# Mutations in a minibinder against a Rhodocyclaceae HPF/RaiA family ribosome-associated protein

Target sequence: MKVEVQAKGLSAATFFRQHARKRMNVALGRFRDSVQTITVHLSDINGPRGGADKLCRIVVRLKNSSLVVIEELGDDIFKVIDKVADRVHQSVSRQVGRVNRAARGQHRTITQLQLLPEAV

Starting binder sequence: HIEVRPDFAGDTVTISIRDERGVFPLVVPLSPEPQPIEIQTGSNRFDATANNRRLEVRILDPNNPEVWRFEREQ

Predicted starting complex, target first:
């Protein structure tokens, strides 16, 4: 599963890119058939913002054209990446559930796709 | 406190969300069918829906629910 990672203004960006790729593969691997693109933006916002100046934005495009955009600021880029990865997993799971119900033309309330509930 | 603004341009819309941390622009391709977009900036979560003519953004805050609705001039 291809993960594009862009880093700006961060020292030792190789380590941060590798961590981001690892966390995205863990967070989204089971949805690979639904995911079209994953882009991670990592940056140091050089501003006097009280120390919360590391940004991670994740943009996930699903094959049905749905989008999930998660971003967070913090003072520790590894922790920010971890937080955003957990959130993107939850968001993509919700969006995949919505798409599965719509694709089946779900007129009934009973779940039928692989008998997994649309817990949405 | 939170501002949401659209910029429709050709086959995209740029959704700009402003809060106390800054402005977060998001470029979204448009389609004839409404497309769901889930957005989270920090602790603020939004559901958005966009098609060729309309954008709706809803903040998911039970204490202060707010909806921004925009329609393209064309």
């Amino acid at each position: 599963m291809k993960v594009e990672v862009q880093a700006k203004g961060l020292s030792a960006a190789t380590f941060f890119r590798q961590h981001a790729r690892k966390r995205m593969n863990v967070a989204l691997g089971r949805f690979r058939d639904s995911v079209q693109t994953i882009t991670v933006h990592l940056s140091d916002i050089n501003g006097p913002r009280g120390g919360a100046d590391k940004l991670c934005r994740i943009v996930v495009r699903l094959k049905n054209s749905s989008l999930v955009v998660i971003e967070e600021l913090g003072d520790d880029i590894f922790k920010v990446i971890d937080k955003v990865a957990d959130r993107v997993h939850q968001s993509v799971s919700r969006q995949v559930g919505r798409v599965n119900r719509a694709a089946r033309g779900q007129h009934r309330t009973i779940t039928q796709l692989q008998l997994l509930p649309e817990a949405v | 406190h939170i501002e949401v603004r659209p910029d429709f341009a050709g086959d995209t819309v740029t959704i700009s969300i402003r809060d106390e941390r800054g402005v977060f622009p998001l470029v979204v391709p448009l389609s004839p069918e409404p497309q769901p977009i889930e957005i989270q900036t920090g602790s603020n979560r939004f559901d958005a829906t966009a098609n060729n003519r309309r954008l709706e953004v809803r903040i998911l805050d039970p204490n202060n629910p707010e909806v921004w609705r925009f329609e393209r001039e064309q």

Every structure and binding effect described here was predicted computationally, and none was measured.

## Glu38Thr

Glu38Thr gave a predicted loss relative to the starting binder, the initial parent sequence. Binder Glu38, in strand 4, had hydrogen-bonded to Ser91 and Gln95 and formed a salt bridge with Arg94, all on a target helix. Threonine kept the backbone pairing with target Leu67 and Val69 but packed against Val68, probably being too short to engage the helix. Binder Gln40 also lost its packing on target Ile70.

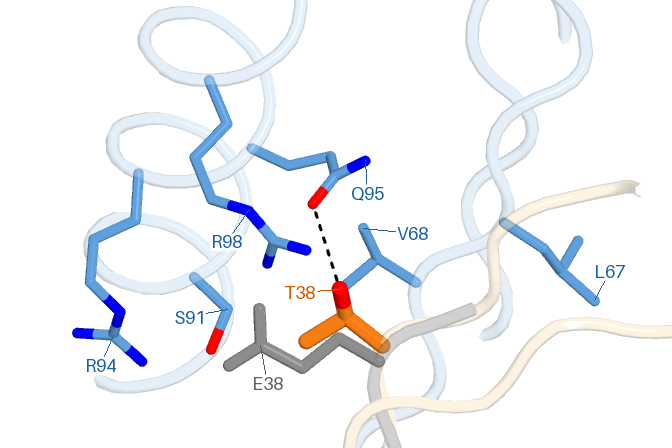
Glu38Thr near target Leu67, Val68, Ser91, Arg94, Gln95 and Arg98, with the old side chain gray, the new one orange and target residues blue. Throughout, dashed lines are the polar contacts of just the one model drawn; a bond that most other predictions lack is treated as absent in the text.

## Arg21His + Gln35Asn

This pair was predicted to be strongly deleterious, and the design had no reliable pose. In the parent sequence, loop residue Arg21 made a backbone hydrogen bond to target Arg49, a salt bridge with Glu72 and a packing contact with Leu73, whereas Gln35 only grazed target Ser65. The shorter, mostly uncharged histidine seemed the likelier cause, though neither mutation was tested alone.

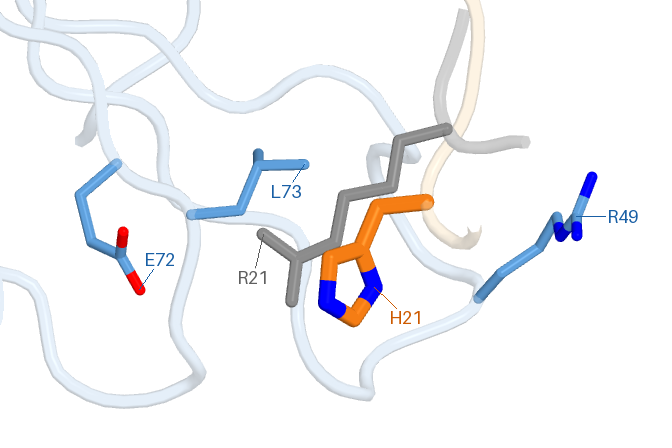
Arg21His with target Arg49, Glu72 and Leu73.

## Ile39His + Gln40Leu

A large predicted loss followed Ile39His + Gln40Leu. Both positions lay in binder strand 4, where Ile39 had brushed target Val69, and Gln40 had paired through its backbone with Val69 and Glu71 while packing on Ile70 and Arg87. The complex could no longer be modelled convincingly, perhaps because swapping polar and nonpolar character at adjacent positions unsettled the strand.

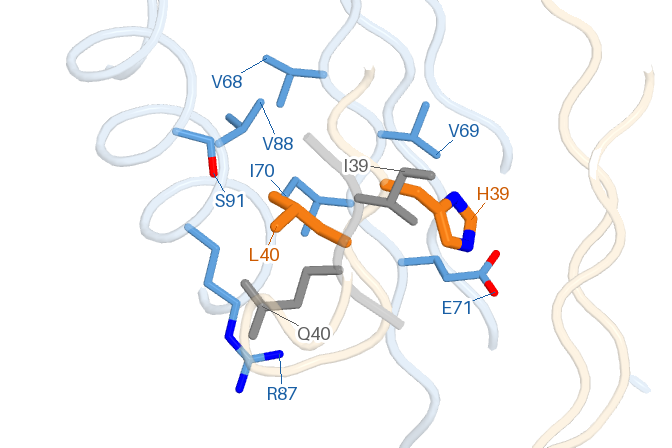
Ile39His and Gln40Leu, laid onto the parent pose, near target Val69, Ile70, Glu71 and Arg87.

## Pro25Met + Leu26Tyr + Asp47Glu

Together these mutations were computed to be highly unfavorable. In binder strand 3, Pro25 had made a backbone hydrogen bond to target Arg57 and Leu26 had rested on Val69; Asp47, in strand 5, had only skimmed target Arg98. Tyrosine may have crowded the small hydrophobic patch at Val69, but no dependable pose emerged to confirm this.

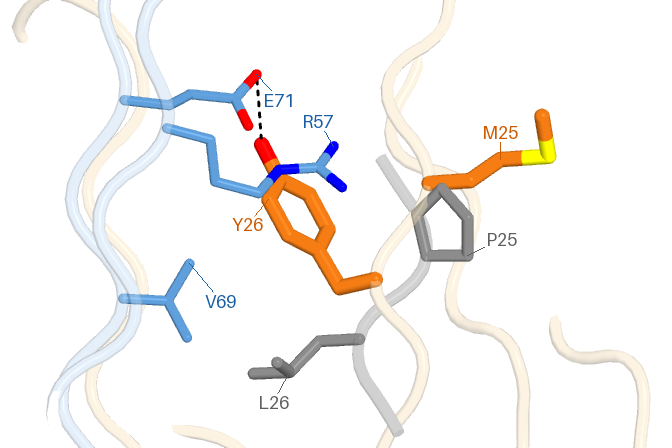
Pro25Met and Leu26Tyr with target Arg57, Val69 and Glu71.

## Pro25His + Leu26Asp

Pro25His + Leu26Asp also brought a large predicted loss, with no credible binding mode. The same binder contacts with target Arg57 and Val69 were at stake. Aspartate would put a charge where leucine had covered a nonpolar surface, a plausible penalty that could not be separated from the effect of histidine.

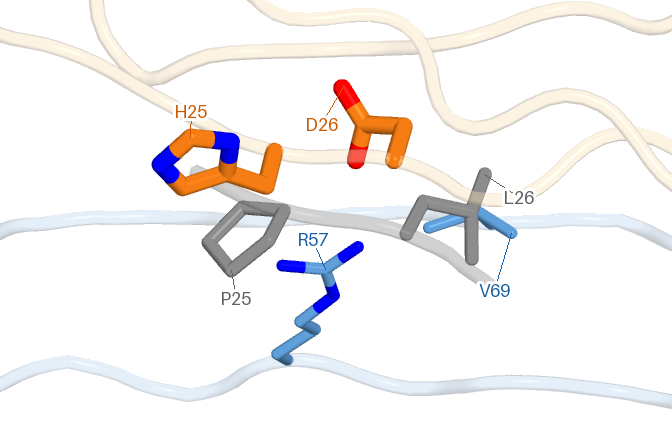
Pro25His and Leu26Asp with target Arg57 and Val69.

## Phe24Leu

Phe24Leu was predicted to be neutral and was not retained. In strand 3, leucine preserved the phenylalanine's packing on target Glu71 and added Arg57, while binder Thr41 gained a hydrogen bond to Glu71. The aromatic ring appeared dispensable, although the added contacts brought no clear benefit.

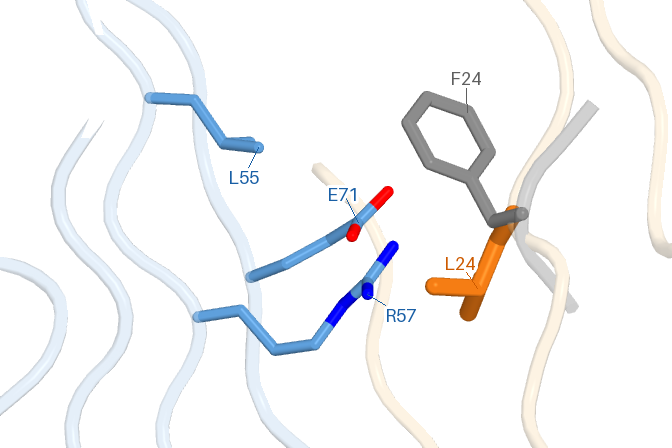
Phe24Leu with target Leu55, Arg57 and Glu71.

## Thr41Lys

Thr41Lys yielded a predicted gain and became the parent sequence. Threonine, in strand 4, had simply packed on target Glu71. Lysine kept that contact and added a salt bridge, while binder Phe24 picked up packing on target Leu55. A long, positive side chain beside the acidic Glu71 was the most direct explanation.

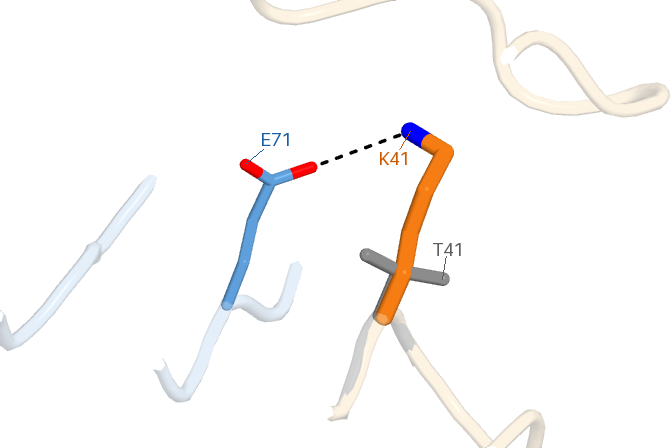
Thr41Lys with target Glu71.

## Phe24Leu + Glu38Leu + Thr49Ile

This combination was predicted to be beneficial, and all three mutations were carried forward. Binder Leu24 traded target Leu55 for Arg57 while staying on Glu71. Leu38 kept the backbone pairing but replaced glutamate's polar bonds to the target helix with packing on Gln95. In strand 5, Ile49 reached target Leu115, where threonine had made no lasting contact. The pose shifted, and binder Pro25 and Leu26 lost their contacts with target Arg57.

No single mutation could be credited. However, comparison with Glu38Thr suggested that position 38 could do without its charge if the side chain still reached the helix.

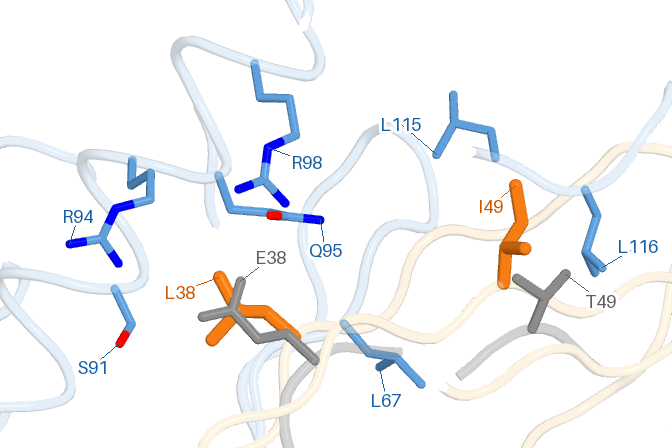
Glu38Leu and Thr49Ile near target Leu67, Ser91, Arg94, Gln95, Arg98, Leu115 and Leu116.

## Leu26Gly + Val28Tyr + Arg53Phe

The computed effect of these mutations was severely unfavorable, leaving the binder's placement uncertain. Leu26 and Val28 of strand 3 had covered target Val69 and Leu67, respectively, while loop residue Arg53 had no persistent partner on the target. Removing one aliphatic side chain and enlarging its neighbor may have spoiled this hydrophobic fit.

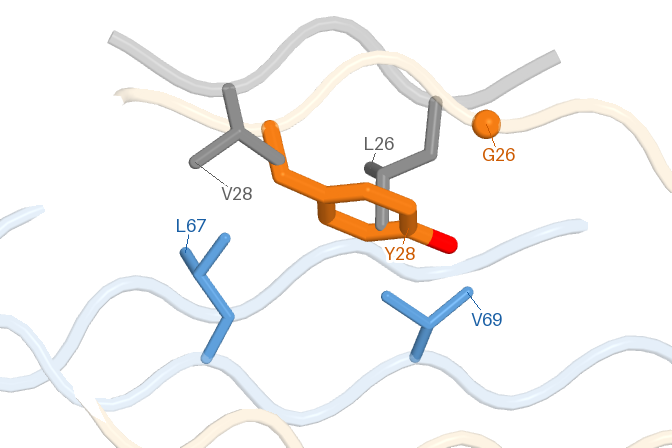
Leu26Gly and Val28Tyr with target Leu67 and Val69.

## Glu56Val

Glu56Val was predicted to be deleterious. The glutamate, in binder strand 6, had made no stable target contact, whereas valine packed on Leu115, Leu116 and Pro117 in the target's C-terminal tail. The added contacts did not explain the loss, but suggested that touching the tail was not useful in itself.

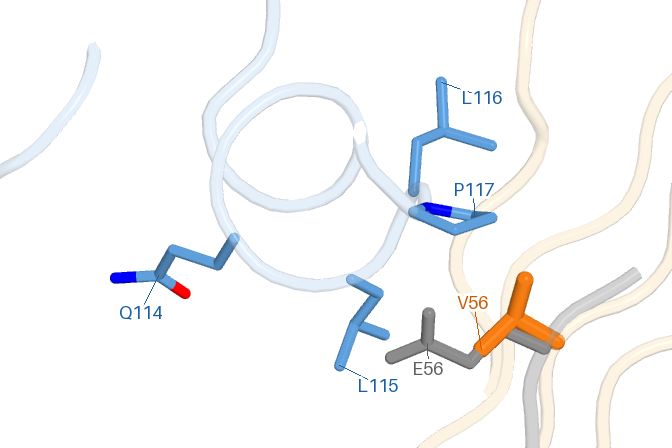
Glu56Val with target Gln114, Leu115, Leu116 and Pro117.

## Gln35Lys + Arg53Pro

These two mutations produced a predicted loss. Binder Lys35 still packed on target Ser65 but lacked the hydrogen bond that glutamine had made to its backbone in the parent sequence. Position 53 stayed without a steady contact, the pose moved, and binder Pro36 gained a backbone hydrogen bond to target Gln95. Either the lysine or a loop stiffened by proline could have been responsible.

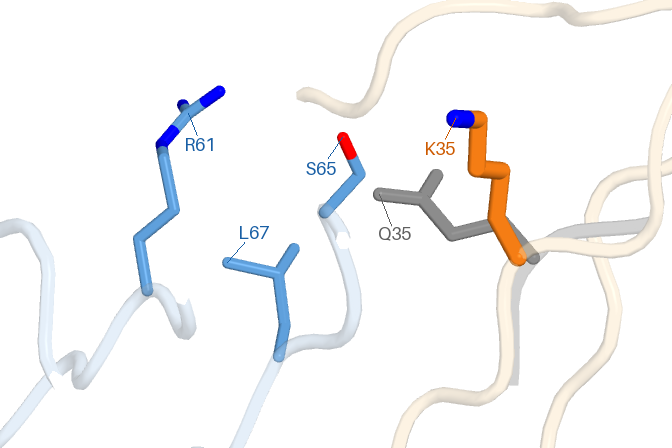
Gln35Lys with target Arg61, Ser65 and Leu67.

## Gln35Ile + Ile37Phe

Gln35Ile + Ile37Phe was computed to be very unfavorable. Binder Ile35 gave up the hydrogen bond and packing at target Ser65, and only brushed Ser65 and Ser66. Phe37 packed on target Leu67 as isoleucine had. The ring may have fitted poorly between the paired strands, although the contacts alone did not account for so large a drop.

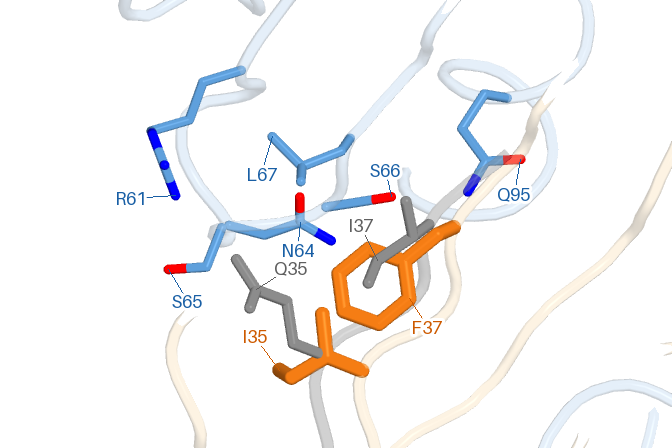
Gln35Ile and Ile37Phe near target Arg61, Ser65, Ser66, Leu67 and Gln95.

## Pro29Glu + Gln35Ile

A predicted gain came with Pro29Glu + Gln35Ile, which became the parent sequence. In strand 3, Pro29 had grazed target Arg61, and glutamate made no lasting contact. Binder Ile35 again lost the hydrogen bond and only skimmed target Ser65. The contacts left the improvement unexplained, but the hydrogen bond was evidently optional, which pointed to Ile37Phe as the likelier liability in the preceding design.

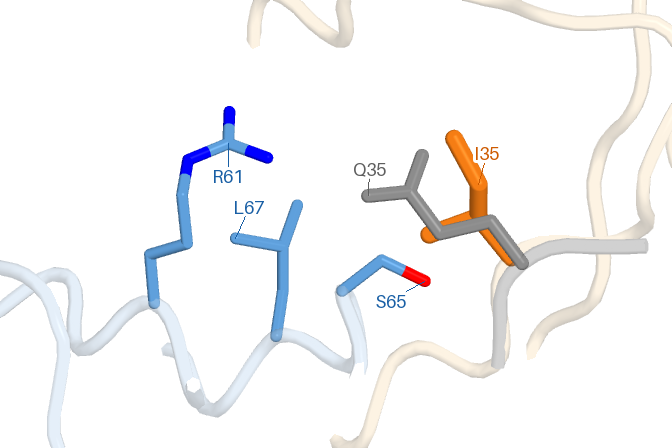
Gln35Ile with target Arg61, Ser65 and Leu67.

## Val28Asp + Gln40Asp + Glu56Ile

This design suffered a large predicted loss and could not be placed reliably. Binder Val28 had packed on target Leu67, Gln40 had paired with Val69 and Glu71 and leaned on Arg87, and Glu56 had no steady contact. Aspartate favors strands poorly and is costly to bury, so either new aspartate could have disrupted the interface.

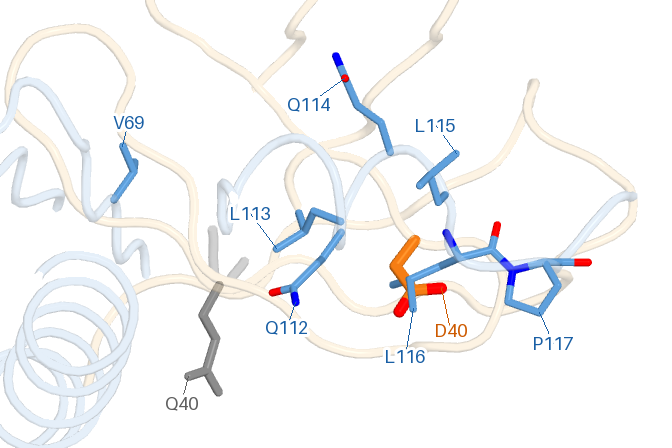
Gln40Asp, laid onto the parent pose, with target Val69 and Gln112 through Pro117.

## Val23Ile + Val67Pro

Val23Ile + Val67Pro was predicted to be neutral and was not kept. In strand 3, Ile23 grazed target Arg57 just as valine had, and binder position 67, in strand 7, remained without a stable contact. Binder Ile49, whose contact with the tail had lapsed, now packed on target Leu113. Both mutated sites appeared peripheral.

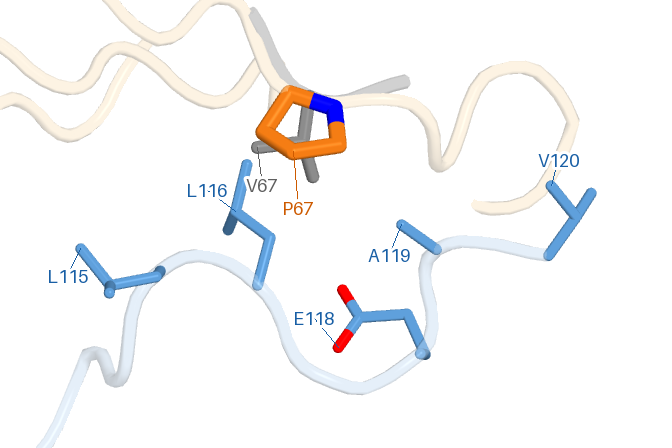
Val67Pro with target Leu115, Leu116, Glu118, Ala119 and Val120.

## Pro25Glu

Pro25Glu made no appreciable predicted difference, so the parent sequence stood. Like proline, glutamate made only glancing contact with target Arg57. No salt bridge formed, and binder Leu24 lost its packing on that arginine. This tolerance hinted that the earlier losses involving Pro25 owed more to Leu26, albeit with different substitutions and a different parent.

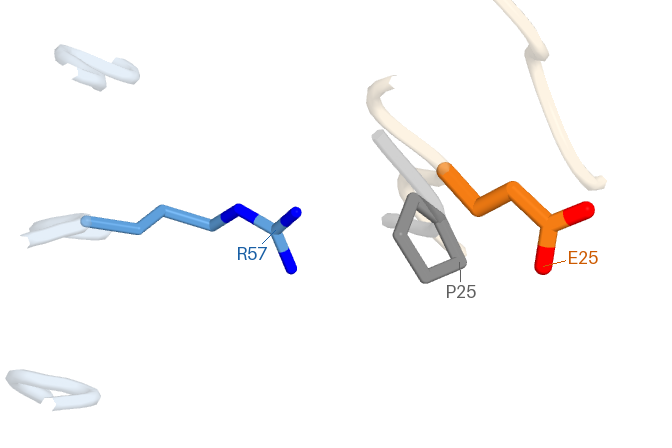
Pro25Glu with target Arg57.

## Arg58Tyr

Arg58Tyr was predicted to be strongly deleterious. The arginine, in strand 6, had no steady target contact, while tyrosine packed on Thr111 and Leu115 in the tail. Binder Pro25 regained its backbone hydrogen bond to target Arg57 and Lys41 gained packing on Glu71, but Gln40 lost its packing on Arg87. These changes did not readily explain the size of the loss; as with Glu56Val, added tail contact failed to help.

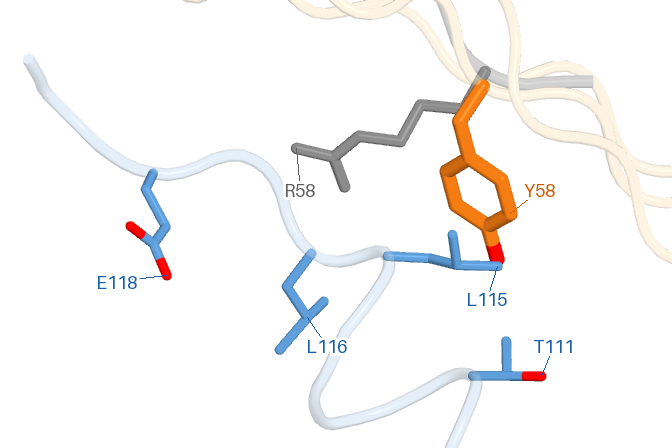
Arg58Tyr with target Thr111, Leu115, Leu116 and Glu118.

## Ile39Trp + Ile49Ser + Val67Lys

These mutations were computed to be highly unfavorable, with no trustworthy pose. Binder Ile39 had lightly touched target Val69, and neither Ile49 nor Val67 had held a steady contact. Tryptophan may have been too bulky for the middle of the pairing strand, though the other mutations could also have disturbed the binder's own sheet.

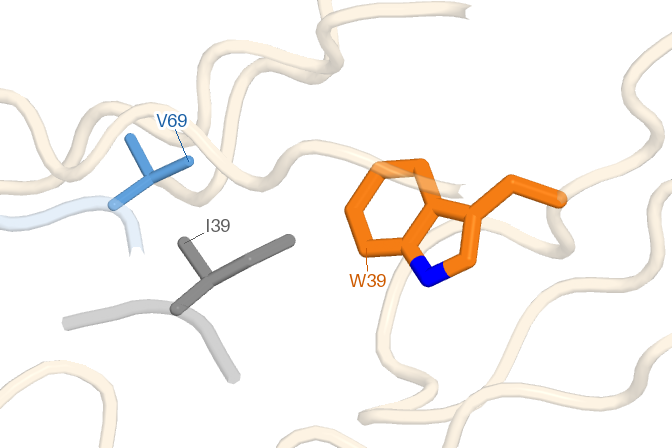
Ile39Trp, laid onto the parent pose, with target Val69.

## Pro36Phe + Ile37Trp + Arg69Trp

Introducing these three aromatic residues caused a large predicted loss, and no convincing complex formed. Binder Pro36 had packed on target Ser66 and made backbone hydrogen bonds to Ser66 and Leu67. Binder Ile37 had rested on Leu67, and Arg69, in strand 7, had grazed target Ala119. Crowding at the start of the strand pairing was a plausible cause, consistent with the Ile37Phe design.

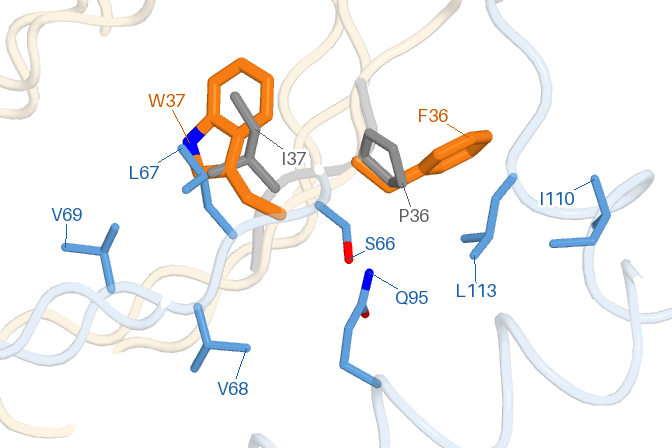
Pro36Phe and Ile37Trp near target Ser66, Leu67, Val68, Val69 and Gln95.

## The resulting binder

The best design carried Phe24Leu + Pro29Glu + Gln35Ile + Glu38Leu + Thr41Lys + Thr49Ile. It showed a large predicted gain over the starting binder, and its interface was modelled with confidence.

Final binder sequence: HIEVRPDFAGDTVTISIRDERGVLPLVVELSPEPIPILIQKGSNRFDAIANNRRLEVRILDPNNPEVWRFEREQ

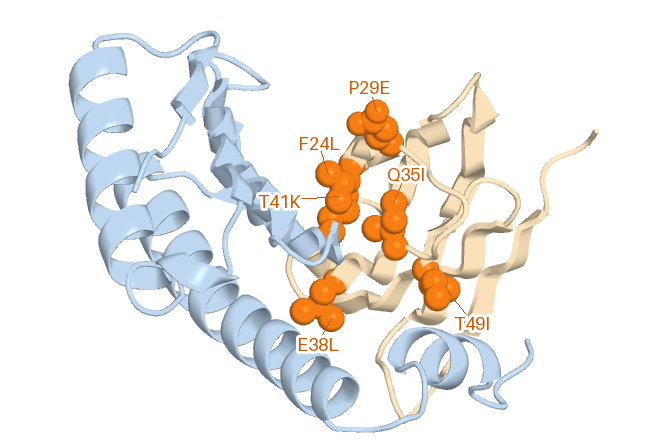
The final complex, with the target pale blue, the binder pale orange and side chains that differ from the start as orange spheres.

## What the predictions favored

The predictions favored a binder that extended the target's sheet, with the backbone of binder Pro36, Leu38, Gln40 and Gly42 pairing along target Leu67, Val69 and Glu71. Beside this pairing, medium-sized aliphatic side chains suited the site: binder Val28 and Ile37 on target Leu67, and Leu24 and Leu26 on Val69.

A positive side chain at binder position 41, facing target Glu71, was the only mutation to give a predicted gain on its own. Toward the target helix, length appeared useful, with binder Leu38 finally packing on Ser91 and Gln40 on Arg87. At the edges, binder Arg21 packed on target Leu73 and Asp47 formed a salt bridge with Arg98. Binder Arg45 remained near the like-charged target Arg94, and changing it went untested.

The predictions disfavored threonine at binder position 38 and the hydrophobic replacements at 56 and 58 that reached the target's tail. Designs with aromatic residues or aspartate at 26 or 28, bulky rings at 36, 37 or 39, or a replaced Arg21 or Gln40 all showed large predicted losses, although each carried other mutations that may have shared the blame.